# Design review: a minibinder for Crithidia fasciculata ribonuclease H

The target is the RNase H type-1 domain of ribonuclease H from Crithidia fasciculata. The site is a largely helical surface near its C-terminus, where a hydrophobic patch borders acidic side chains and polar loops.

Target sequence: SSVPQVVYVDGACSHNGTPKARAGYGGFYGSTSDSRNFSLPVPITEAQTNNRGEMRAVIHCIVQGFVDAGVPPAALGTSHCVEPDWELSELPQPLRRLVIYTDSRYVIDGLTRYALKWVANGFKLASKEPVLNQDLWRQLIRLRDAYNTRYAEQQHWAAATCSHASTRVPAASQSKRFHTHNTRNDETEGIELRHVKGHSNDYGNEMADVLAVAGAR

Starting binder, 73 residues: MKPYGFDVDPSDPDDLQRALRKGAARIRRQQARRGERPLDRAEIALLLFEDLWEQAKPSQIPRPKRAVHEWLE

Backbone model:
């Protein structure tokens, strides 16, 4: 298997909580010369909050993972929606396992604790109030699930191919079994979010902070 | 090594700002001299901060980071 792709992300928001607030986000791929490093503003037409920057940074990294594997940007759909429908055996490069470092408990908890409930109940809080940032949550959950589904299929096909000399199982039959649900095995999931403590002298996190602040204009 | 000329007192904010301005100017001249594409502000900030990171003790990092944030403003 390939080496996981590690990326550090962060969000920033100048003048937070005021009408002058400007949010941005950034990602650091481990080297200052990596062309995938990004520094972007949260679009001015959206709420200018740190949480939206944090969410957009993770979305960006997942999209980049698909693009790195050869998925054309048009095949990922328009903003806020990704409908990947292609077979992984046709990609120029396999999907890499993504390890995304963030200091955002908001993003981590939303994806790991609340996502299933929100999808099932139409993105409602216990108070019946709508969940904030639903547009980005829907996009992020769809991208995460698509990535994990395709990665699991890829890993399954790799195992089946390695065993073809002794016992042959039709790939189509095995593919059907994987299309129905994400696996729960963390070692086989395509995306892992890791918490990094902010202000902890972690090189990657501190570089991502600079990029996020630069994006917040 | 100090490719961008950062020999500064990290405890002096004005000295840090002068060093950042000089470092940014050197980066831009070097890129122009080599015929390379101009780096944007975020790319320059990343290079400047990396250089300070390599020179600073861990307890000193908050000052260089704050200085880079101010330079970006």
């Amino acid at each position: 298997s390939s080496v996981p792709q590690v990326v550090y992300v962060d969000g920033a928001c100048s003048h937070n909580g005021t009408p002058k607030a400007r949010a941005g986000y950034g990602g650091f791929y481990g080297s200052t010369s990596d062309s995938r490093n990004f520094s972007l503003p949260v679009p001015i037409t959206e709420a200018q909050t740190n949480n939206r920057g944090e969410m957009r940074a993770v979305i960006h990294c997942i999209v980049q993972g698909f693009v790195d594997a050869g998925v054309p940007p048009a095949a990922l759909g328009t903003s806020h929606c990704v409908e990947p429908d292609w077979e992984l055996s046709e990609l120029p490069q396999p999907l890499r396992r993504l390890v995304i470092y963030t200091d955002s408990r908001y993003v981590i908890d939303g994806l790991t604790r609340y996502a299933l409930k929100w999808v099932a109940n139409g993105f409602k809080l216990a108070s019946k109030e709508p969940v904030l940032n639903q547009d980005l949550w829907r996009q992020l959950i769809r991208l995460r699930d698509a990535y994990n589904t395709r990665y699991a299929e890829q890993q399954h096909w790799a195992a089946a191919t390695c065993s073809h000399a002794s016992t042959r199982v039709p790939a189509a039959s095995q593919s059907k079994r994987f299309h129905t649900h994400n696996t729960r095995n963390d070692e086989t999931e395509g995306i892992e979010l890791r918490h990094v403590k902010g202000h902890s002298n972690d090189y990657g996190n501190e570089m991502a902070d600079v990029l996020a602040v630069a994006g917040a204009r | 090594m100090k490719p961008y000329g950062f020999d500064v007192d990290p405890s002096d904010p004005d000295d840090l700002q002068r060093a950042l301005r000089k470092g940014a100017a050197r980066i831009r001249r070097q890129q122009a001299r080599r015929g390379e594409r101009p780096l944007d502000r975020a790319e320059i900030a990343l290079l400047l901060f990396e250089d300070l990171w390599e020179q600073a003790k861990p307890s000193q990092i908050p000052r260089p980071k704050r200085a880079v944030h101010e330079w970006l403003e």

All structures and binding effects here are computational predictions, not laboratory measurements.

On binder helix 2, Leu46 rests against target Phe28, Thr32, Met207 and Leu211, while Phe49, Glu50 and Trp53 cover the surface around target Tyr203, Glu206 and Met207. Helix 3 supplies Pro58, Lys65, His69 and Leu72. Each step mutates the parent sequence, meaning the best binder so far.

## Step 1: Phe49Trp, Pro58Leu

The binder receives Phe49Trp and Pro58Leu, and the predicted outcome is a steep decline in binding. In the parent sequence, Phe49 lies against target Glu206, Met207 and Val210, and the Pro58 backbone hydrogen-bonds to target Asn201. The variant cannot be placed reliably, so crowding by the larger ring is only a possibility. Neither mutation is kept.

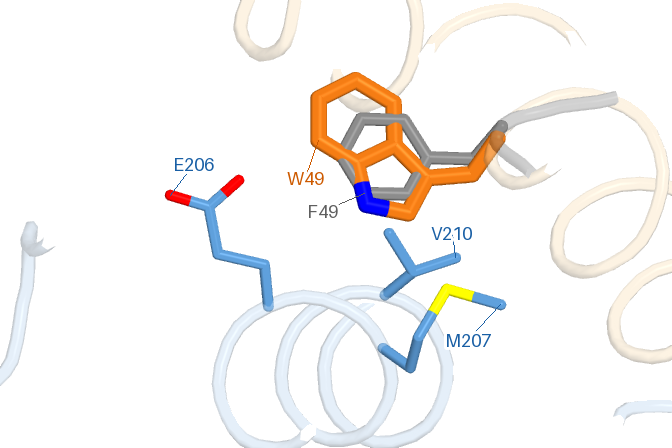
Phe49Trp, with the old side chain gray, the new one orange, and target Glu206, Met207 and Val210 blue. Here and below, any dashes link polar atoms that lie close in one sampled model; the description keeps to bonds found in a majority of the models.

## Step 2: Asp40Thr, Glu50Ala, Trp53Tyr

Once Asp40Thr, Glu50Ala and Trp53Tyr are introduced, the modelled interaction weakens sharply. Ala50 cannot make the glutamate's hydrogen bonds to target Thr32 and Tyr203. Tyr53 bonds to target Glu206 but leaves Asn201, and binder Phe49 loses target Glu206 and Met207. Loop position 40 stays outside the interface. The set is dropped.

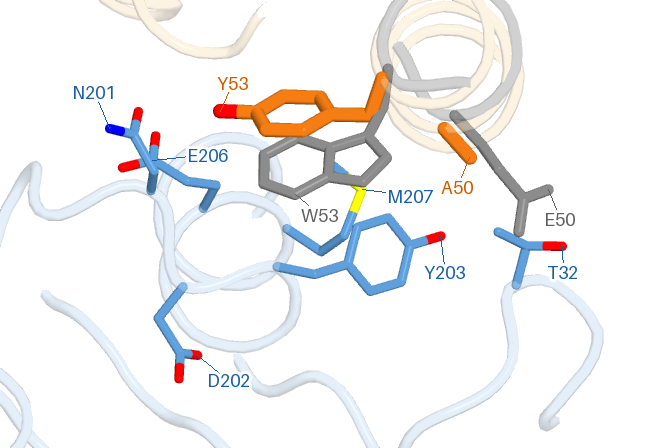
Trp53Tyr and Glu50Ala beside target Thr32, Asn201, Tyr203 and Glu206.

## Step 3: Pro3Leu, Glu50Ala, Trp53Tyr

In the Pro3Leu, Glu50Ala and Trp53Tyr variant, predicted recognition is far poorer than in the parent sequence, which stays. Loop position 3 has no stable target contact, and the losses at binder positions 49 and 50 recur. The pair shared with step 2 is probably responsible, though its members cannot be separated.

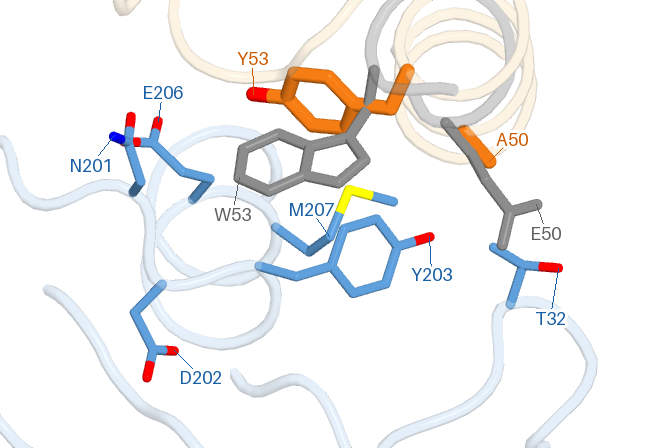
Trp53Tyr and Glu50Ala with target Thr32, Tyr203, Glu206 and Met207.

## Step 4: Ala42Trp, Leu46Tyr, His69Met

Ala42Trp, Leu46Tyr and His69Met render the binder much less potent in the prediction, leaving no dependable pose. Ala42 only grazes the target and Leu46 already occupies the hydrophobic patch, so bulky rings may not fit. Methionine also cannot reproduce the hydrogen bond from His69 to target Asp209. All are discarded.

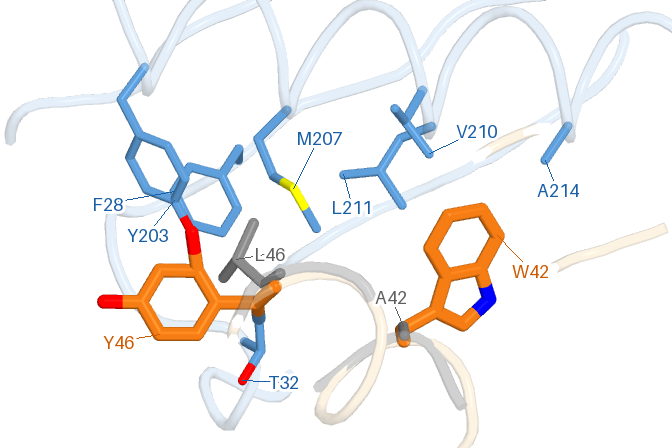
Leu46Tyr and Ala42Trp near target Phe28, Thr32, Met207 and Leu211, with the old binder overlaid on the new pose.

## Step 5: Val8Pro, Arg26Glu, Asp40Thr

Once Val8Pro, Arg26Glu and Asp40Thr are in the sequence, expected affinity is about unchanged. These loop and helix 1 positions do not engage the target before or after. Binder Ile61 gains contact with target Asn201 without evident benefit, and the parent sequence stands.

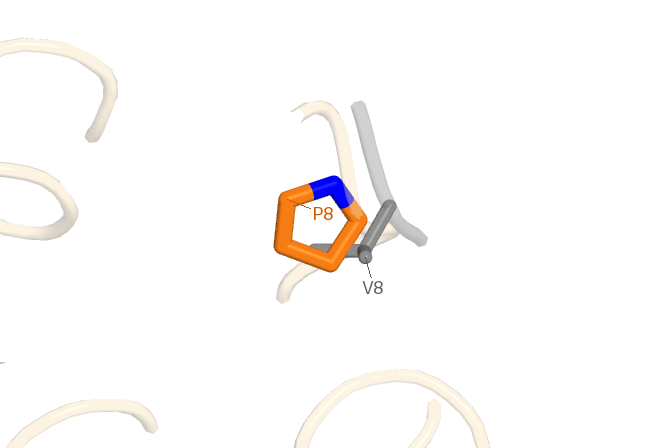
Val8Pro, with no target residue close enough to draw.

## Step 6: Tyr4Glu, Arg34Ala, Asp51Glu

The binder takes Tyr4Glu, Arg34Ala and Asp51Glu, and the computed outcome is a slight improvement. The positions lie in a loop, helix 1 and helix 2 respectively, all without lasting target contact, so the interface does not explain the gain. All three are carried forward.

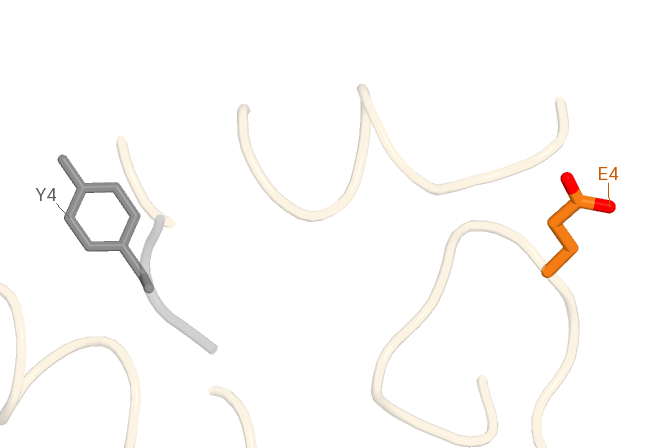
Tyr4Glu, with the old binder overlaid on the new pose and no target residue nearby.

## Step 7: Arg41Trp, Leu46Gln

Once Arg41Trp and Leu46Gln enter helix 2, the predicted interaction weakens greatly, and no reliable complex emerges. Arg41 has no stable partner in this parent sequence, whereas Leu46 meets target Phe28, Met207 and Leu211. A polar amide plausibly suits that patch poorly, although the tryptophan may contribute. Both are rejected.

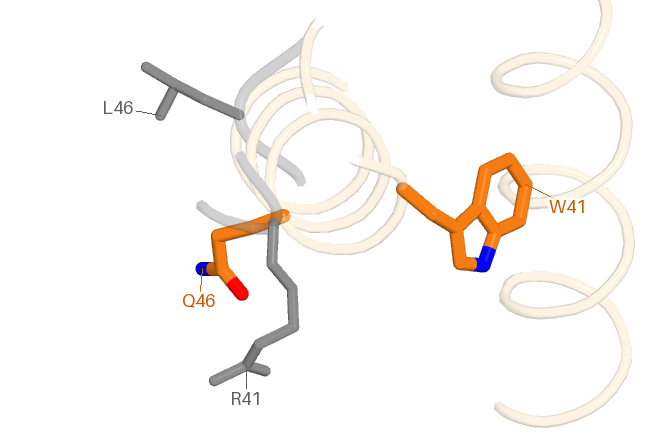
Leu46Gln and Arg41Trp, with the old binder overlaid on the new pose and no target residue in range.

## Step 8: Arg41Ile, Ala42Gly, Glu50Asn

In the Arg41Ile, Ala42Gly and Glu50Asn variant, modelled recognition is far poorer. Asn50 keeps the hydrogen bond to target Tyr203 but not Thr32, while Ile41 and Gly42 only brush the surface. The pose shifts, and binder Phe49 and Lys65 lose packing against target Glu206. Glycine may also loosen helix 2. Nothing is retained.

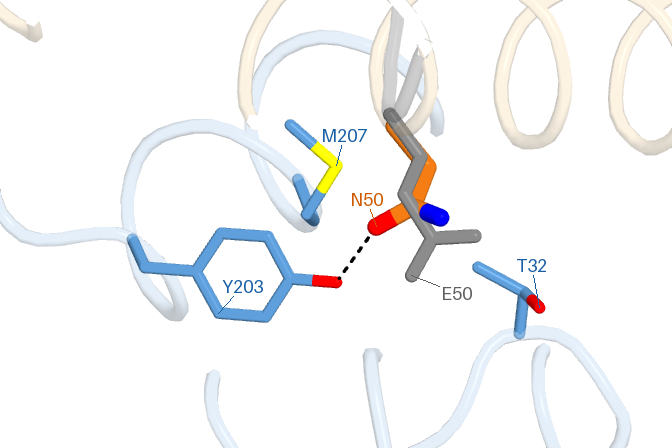
Glu50Asn beside target Thr32, Tyr203 and Met207.

## Step 9: Lys22Glu, Pro64Thr

Lys22Glu and Pro64Thr render the binder more potent in the model. Neither position, in helices 1 and 3 respectively, holds a target contact, but binder Ile61 now settles against target Asn201. That contact also appears in step 5 without a gain, so it is an incomplete explanation. Both mutations join the parent sequence.

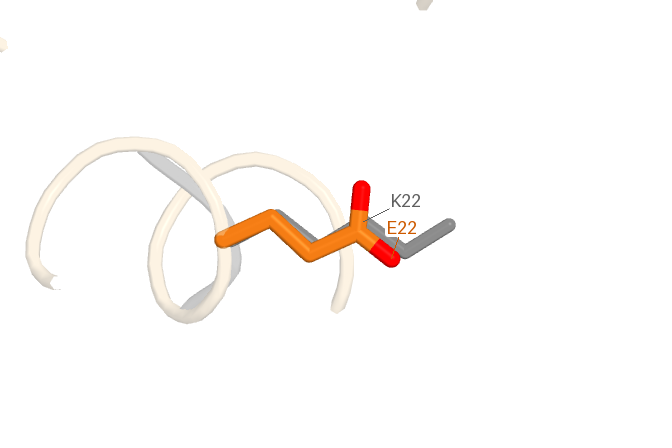
Lys22Glu, with no target residue nearby.

## Step 10: Asp15Ser, Arg26Glu, Arg33Glu

With Asp15Ser, Arg26Glu and Arg33Glu in the sequence, predicted affinity is essentially unchanged. All sit on helix 1, outside the interface, suggesting that extra negative charge is not helpful in itself. They are not kept.

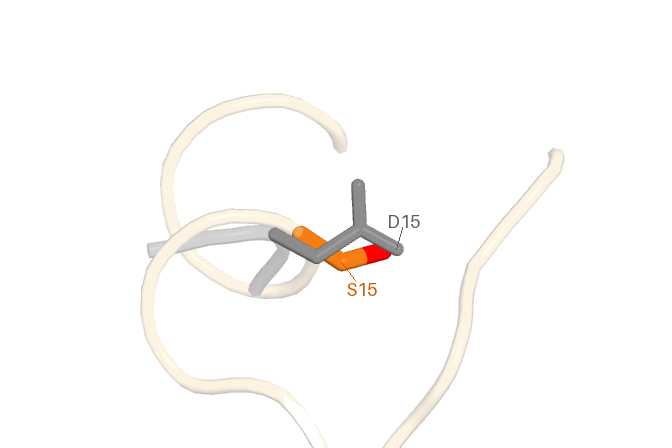
Asp15Ser, with no target residue within drawing distance.

## Step 11: Glu50Ala, Pro58Ser, Lys65Gln

The mutations are Glu50Ala, Pro58Ser and Lys65Gln, and the predicted outcome is a decline. Ser58 preserves the backbone bond to target Asn201, but Ala50 again forfeits its hydrogen bonds. Gln65 replaces salt bridges to target Glu206 and Asp209 with hydrogen bonds and loses target His199. Either position's loss could account for the result. The parent sequence remains.

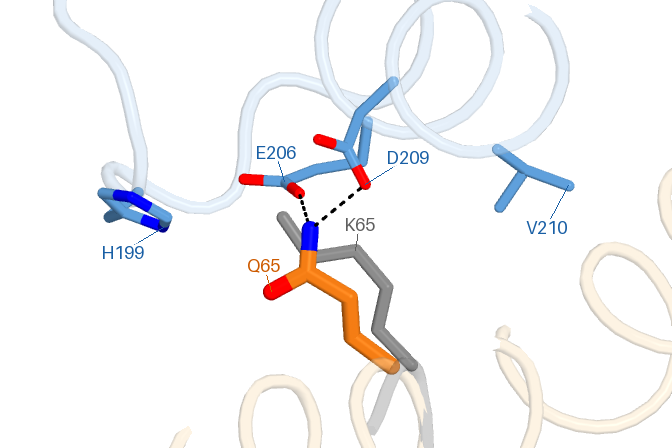
Lys65Gln among target His199, Glu206, Asp209 and Val210.

## Step 12: Pro3Ile, Asp7Gly, Asp14Glu

Once Pro3Ile, Asp7Gly and Asp14Glu are introduced, the computed interaction strengthens slightly. These N-terminal loop and helix 1 residues stay clear of the target, and binder Glu50 loses its bond to target Thr32, leaving the gain unexplained by contacts. This variant becomes the parent sequence.

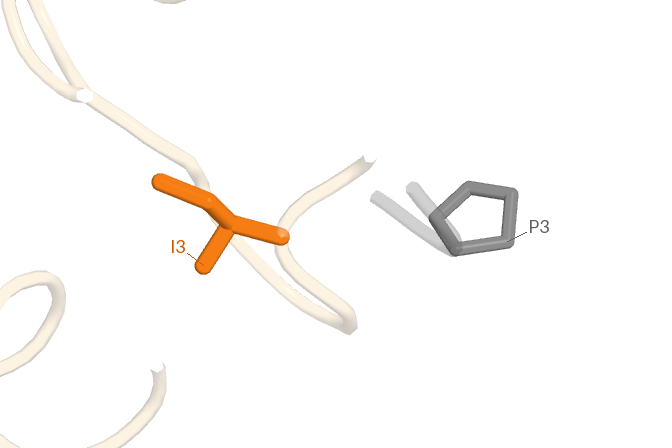
Pro3Ile, with the old binder overlaid on the new pose and no target residue close by.

## Step 13: Leu46Ile, Trp53His, Pro62Ser

In the Leu46Ile, Trp53His and Pro62Ser variant, predicted recognition roughly equals that of the parent sequence. Ile46 stays on the hydrophobic patch, trading target Phe28 for Val210. His53 retains only target Tyr203, and binder positions 58, 61 and 62 lose contacts with target Asn201. Those contacts appear dispensable in this combination, which is not adopted.

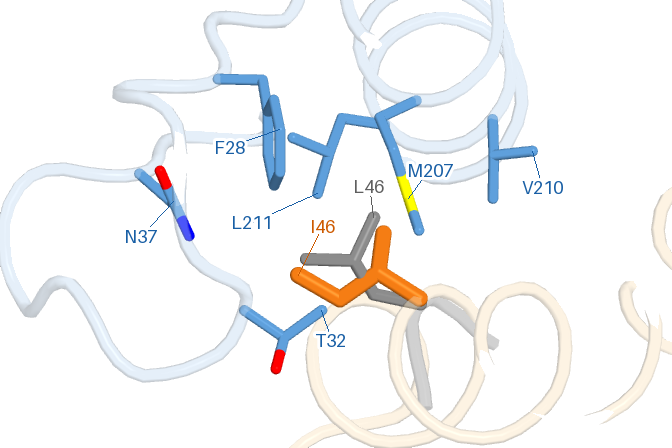
Leu46Ile with target Phe28, Thr32, Met207, Val210 and Leu211.

## Step 14: Val8Pro, Glu70Val

Val8Pro and Glu70Val render the binder less potent in the prediction. Neither residue engages the target, but binder Leu72 loses target Val213. Since Val8Pro is tolerated in step 5, suspicion falls on valine, a weaker helix former, in helix 3, though no variant isolates it. Both are dropped.

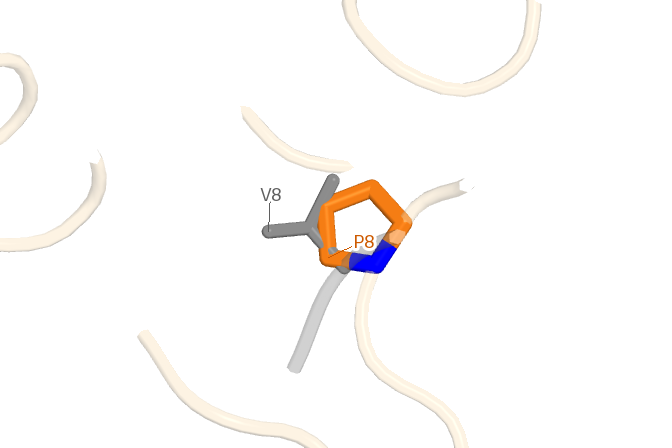
Val8Pro, with no target residue in range.

## Step 15: His69Asp, Glu73Trp

Once His69Asp and Glu73Trp are in the sequence, expected affinity is much lower. Asp69 puts a negative charge beside target Asp209, where histidine makes a hydrogen bond, and binder Lys65 loses its salt bridge to target Glu206. Terminal Trp73 newly reaches target Ser14, Val213, Ala216 and Arg217, but repulsion probably outweighs this packing. Neither is kept.

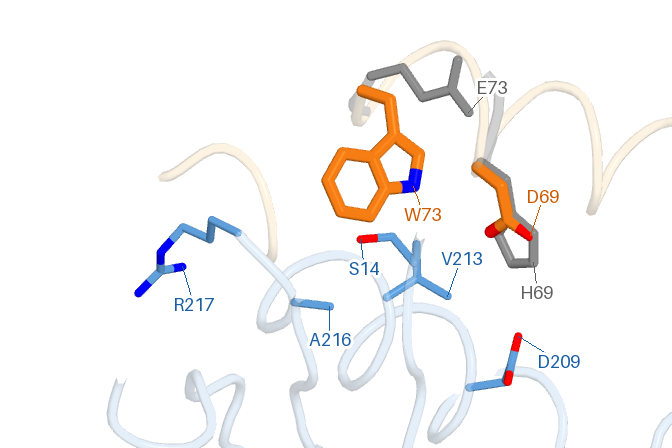
Glu73Trp and His69Asp near target Ser14, Asp209, Val213 and Arg217.

## Step 16: Glu50Ala, Trp53Arg

The binder receives Glu50Ala and Trp53Arg, and the modelled outcome is a large decline, with no trustworthy pose. Alanine cannot bond to target Tyr203, and flexible, charged arginine is presumably a poor substitute for a ring lying against that tyrosine. The parent sequence stands.

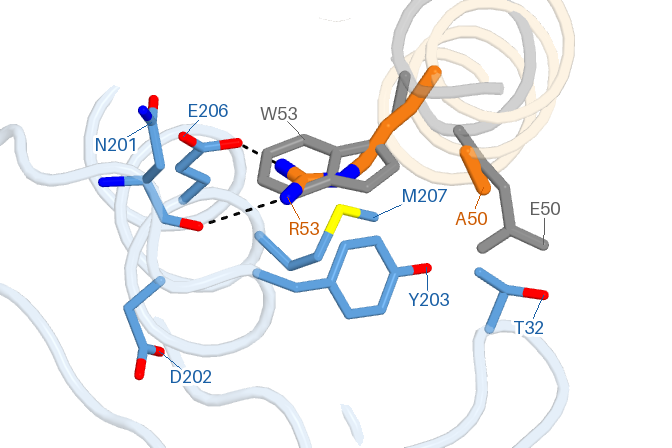
Trp53Arg and Glu50Ala with target Thr32, Asn201, Tyr203 and Glu206.

## Step 17: Gln17Leu, Asp40Thr, Pro62Ala

Once Gln17Leu, Asp40Thr and Pro62Ala are introduced, the predicted interaction persists almost unaltered. Positions 17 and 40 lie outside the interface, and Ala62 in helix 3 gives up only a glancing contact with target Asn201. None is carried forward.

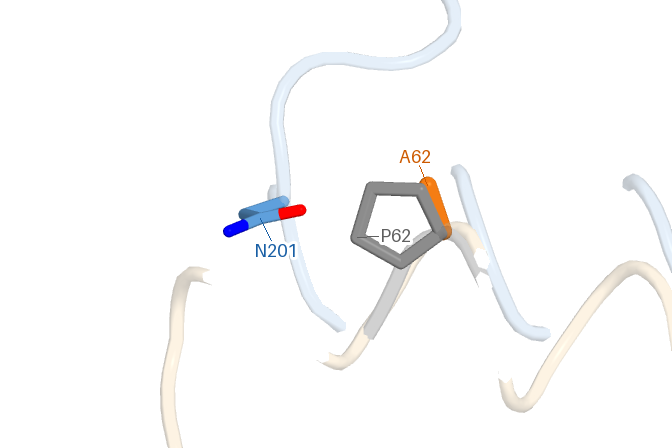
Pro62Ala beside target Asn201.

## Step 18: Phe49Leu, Trp53Phe, Glu73Arg

In the Phe49Leu, Trp53Phe and Glu73Arg variant, computed recognition is far poorer. Leu49 loses target Glu206, Phe53 loses target Asn201, and Arg73 finds no stable partner. Binder Pro58 and Lys65 also lose hydrogen bonds. Shrinking both central side chains may loosen the fit, and the set is rejected.

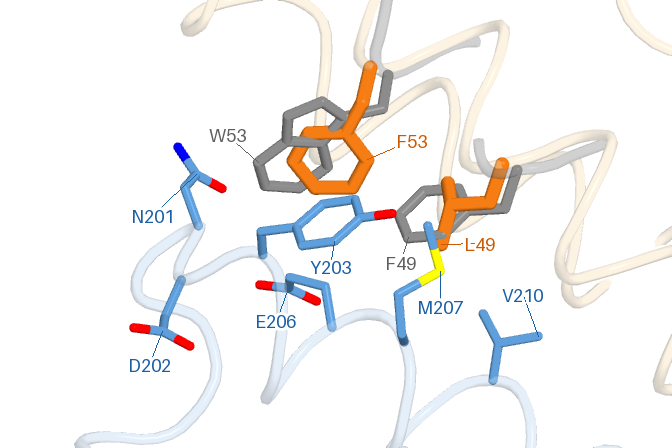
Trp53Phe and Phe49Leu against target Asn201, Tyr203, Glu206, Met207 and Val210.

## The final design and what the target wants

The best design comes from step 12 and is predicted to bind far better than the start. It carries Pro3Ile, Tyr4Glu, Asp7Gly, Asp14Glu, Lys22Glu, Arg34Ala, Asp51Glu and Pro64Thr. None makes a stable target contact, so their benefit is presumably indirect.

Final binder: MKIEGFGVDPSDPEDLQRALREGAARIRRQQARAGERPLDRAEIALLLFEELWEQAKPSQIPRTKRAVHEWLE

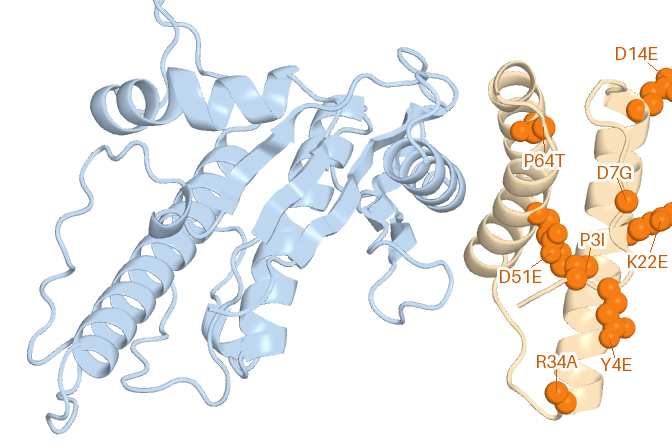
The final complex, with the target pale blue, the binder pale orange and side chains that differ from the start as orange spheres.

The predictions favor preserving the original contact residues. On binder helix 2, that means an aliphatic residue at 46 for the patch around target Met207 and Leu211, phenylalanine at 49, and glutamate at 50 to hydrogen-bond with target Tyr203. Position 53 appears best left as tryptophan against that tyrosine, although histidine is tolerated in one combination.

On helix 3, they favor Lys65 bridging target Glu206 and Asp209, His69 bonding to target Asp209, and Leu72 covering target Val213 and Ala214.

Because the mutations come in groups, individual effects remain inferences. With that limit, the predictions favor avoiding bulky rings at binder positions 42 and 46, a polar residue at 46, replacement of Phe49 or Glu50, loss of the positive charge at 65, and an acidic side chain at 69.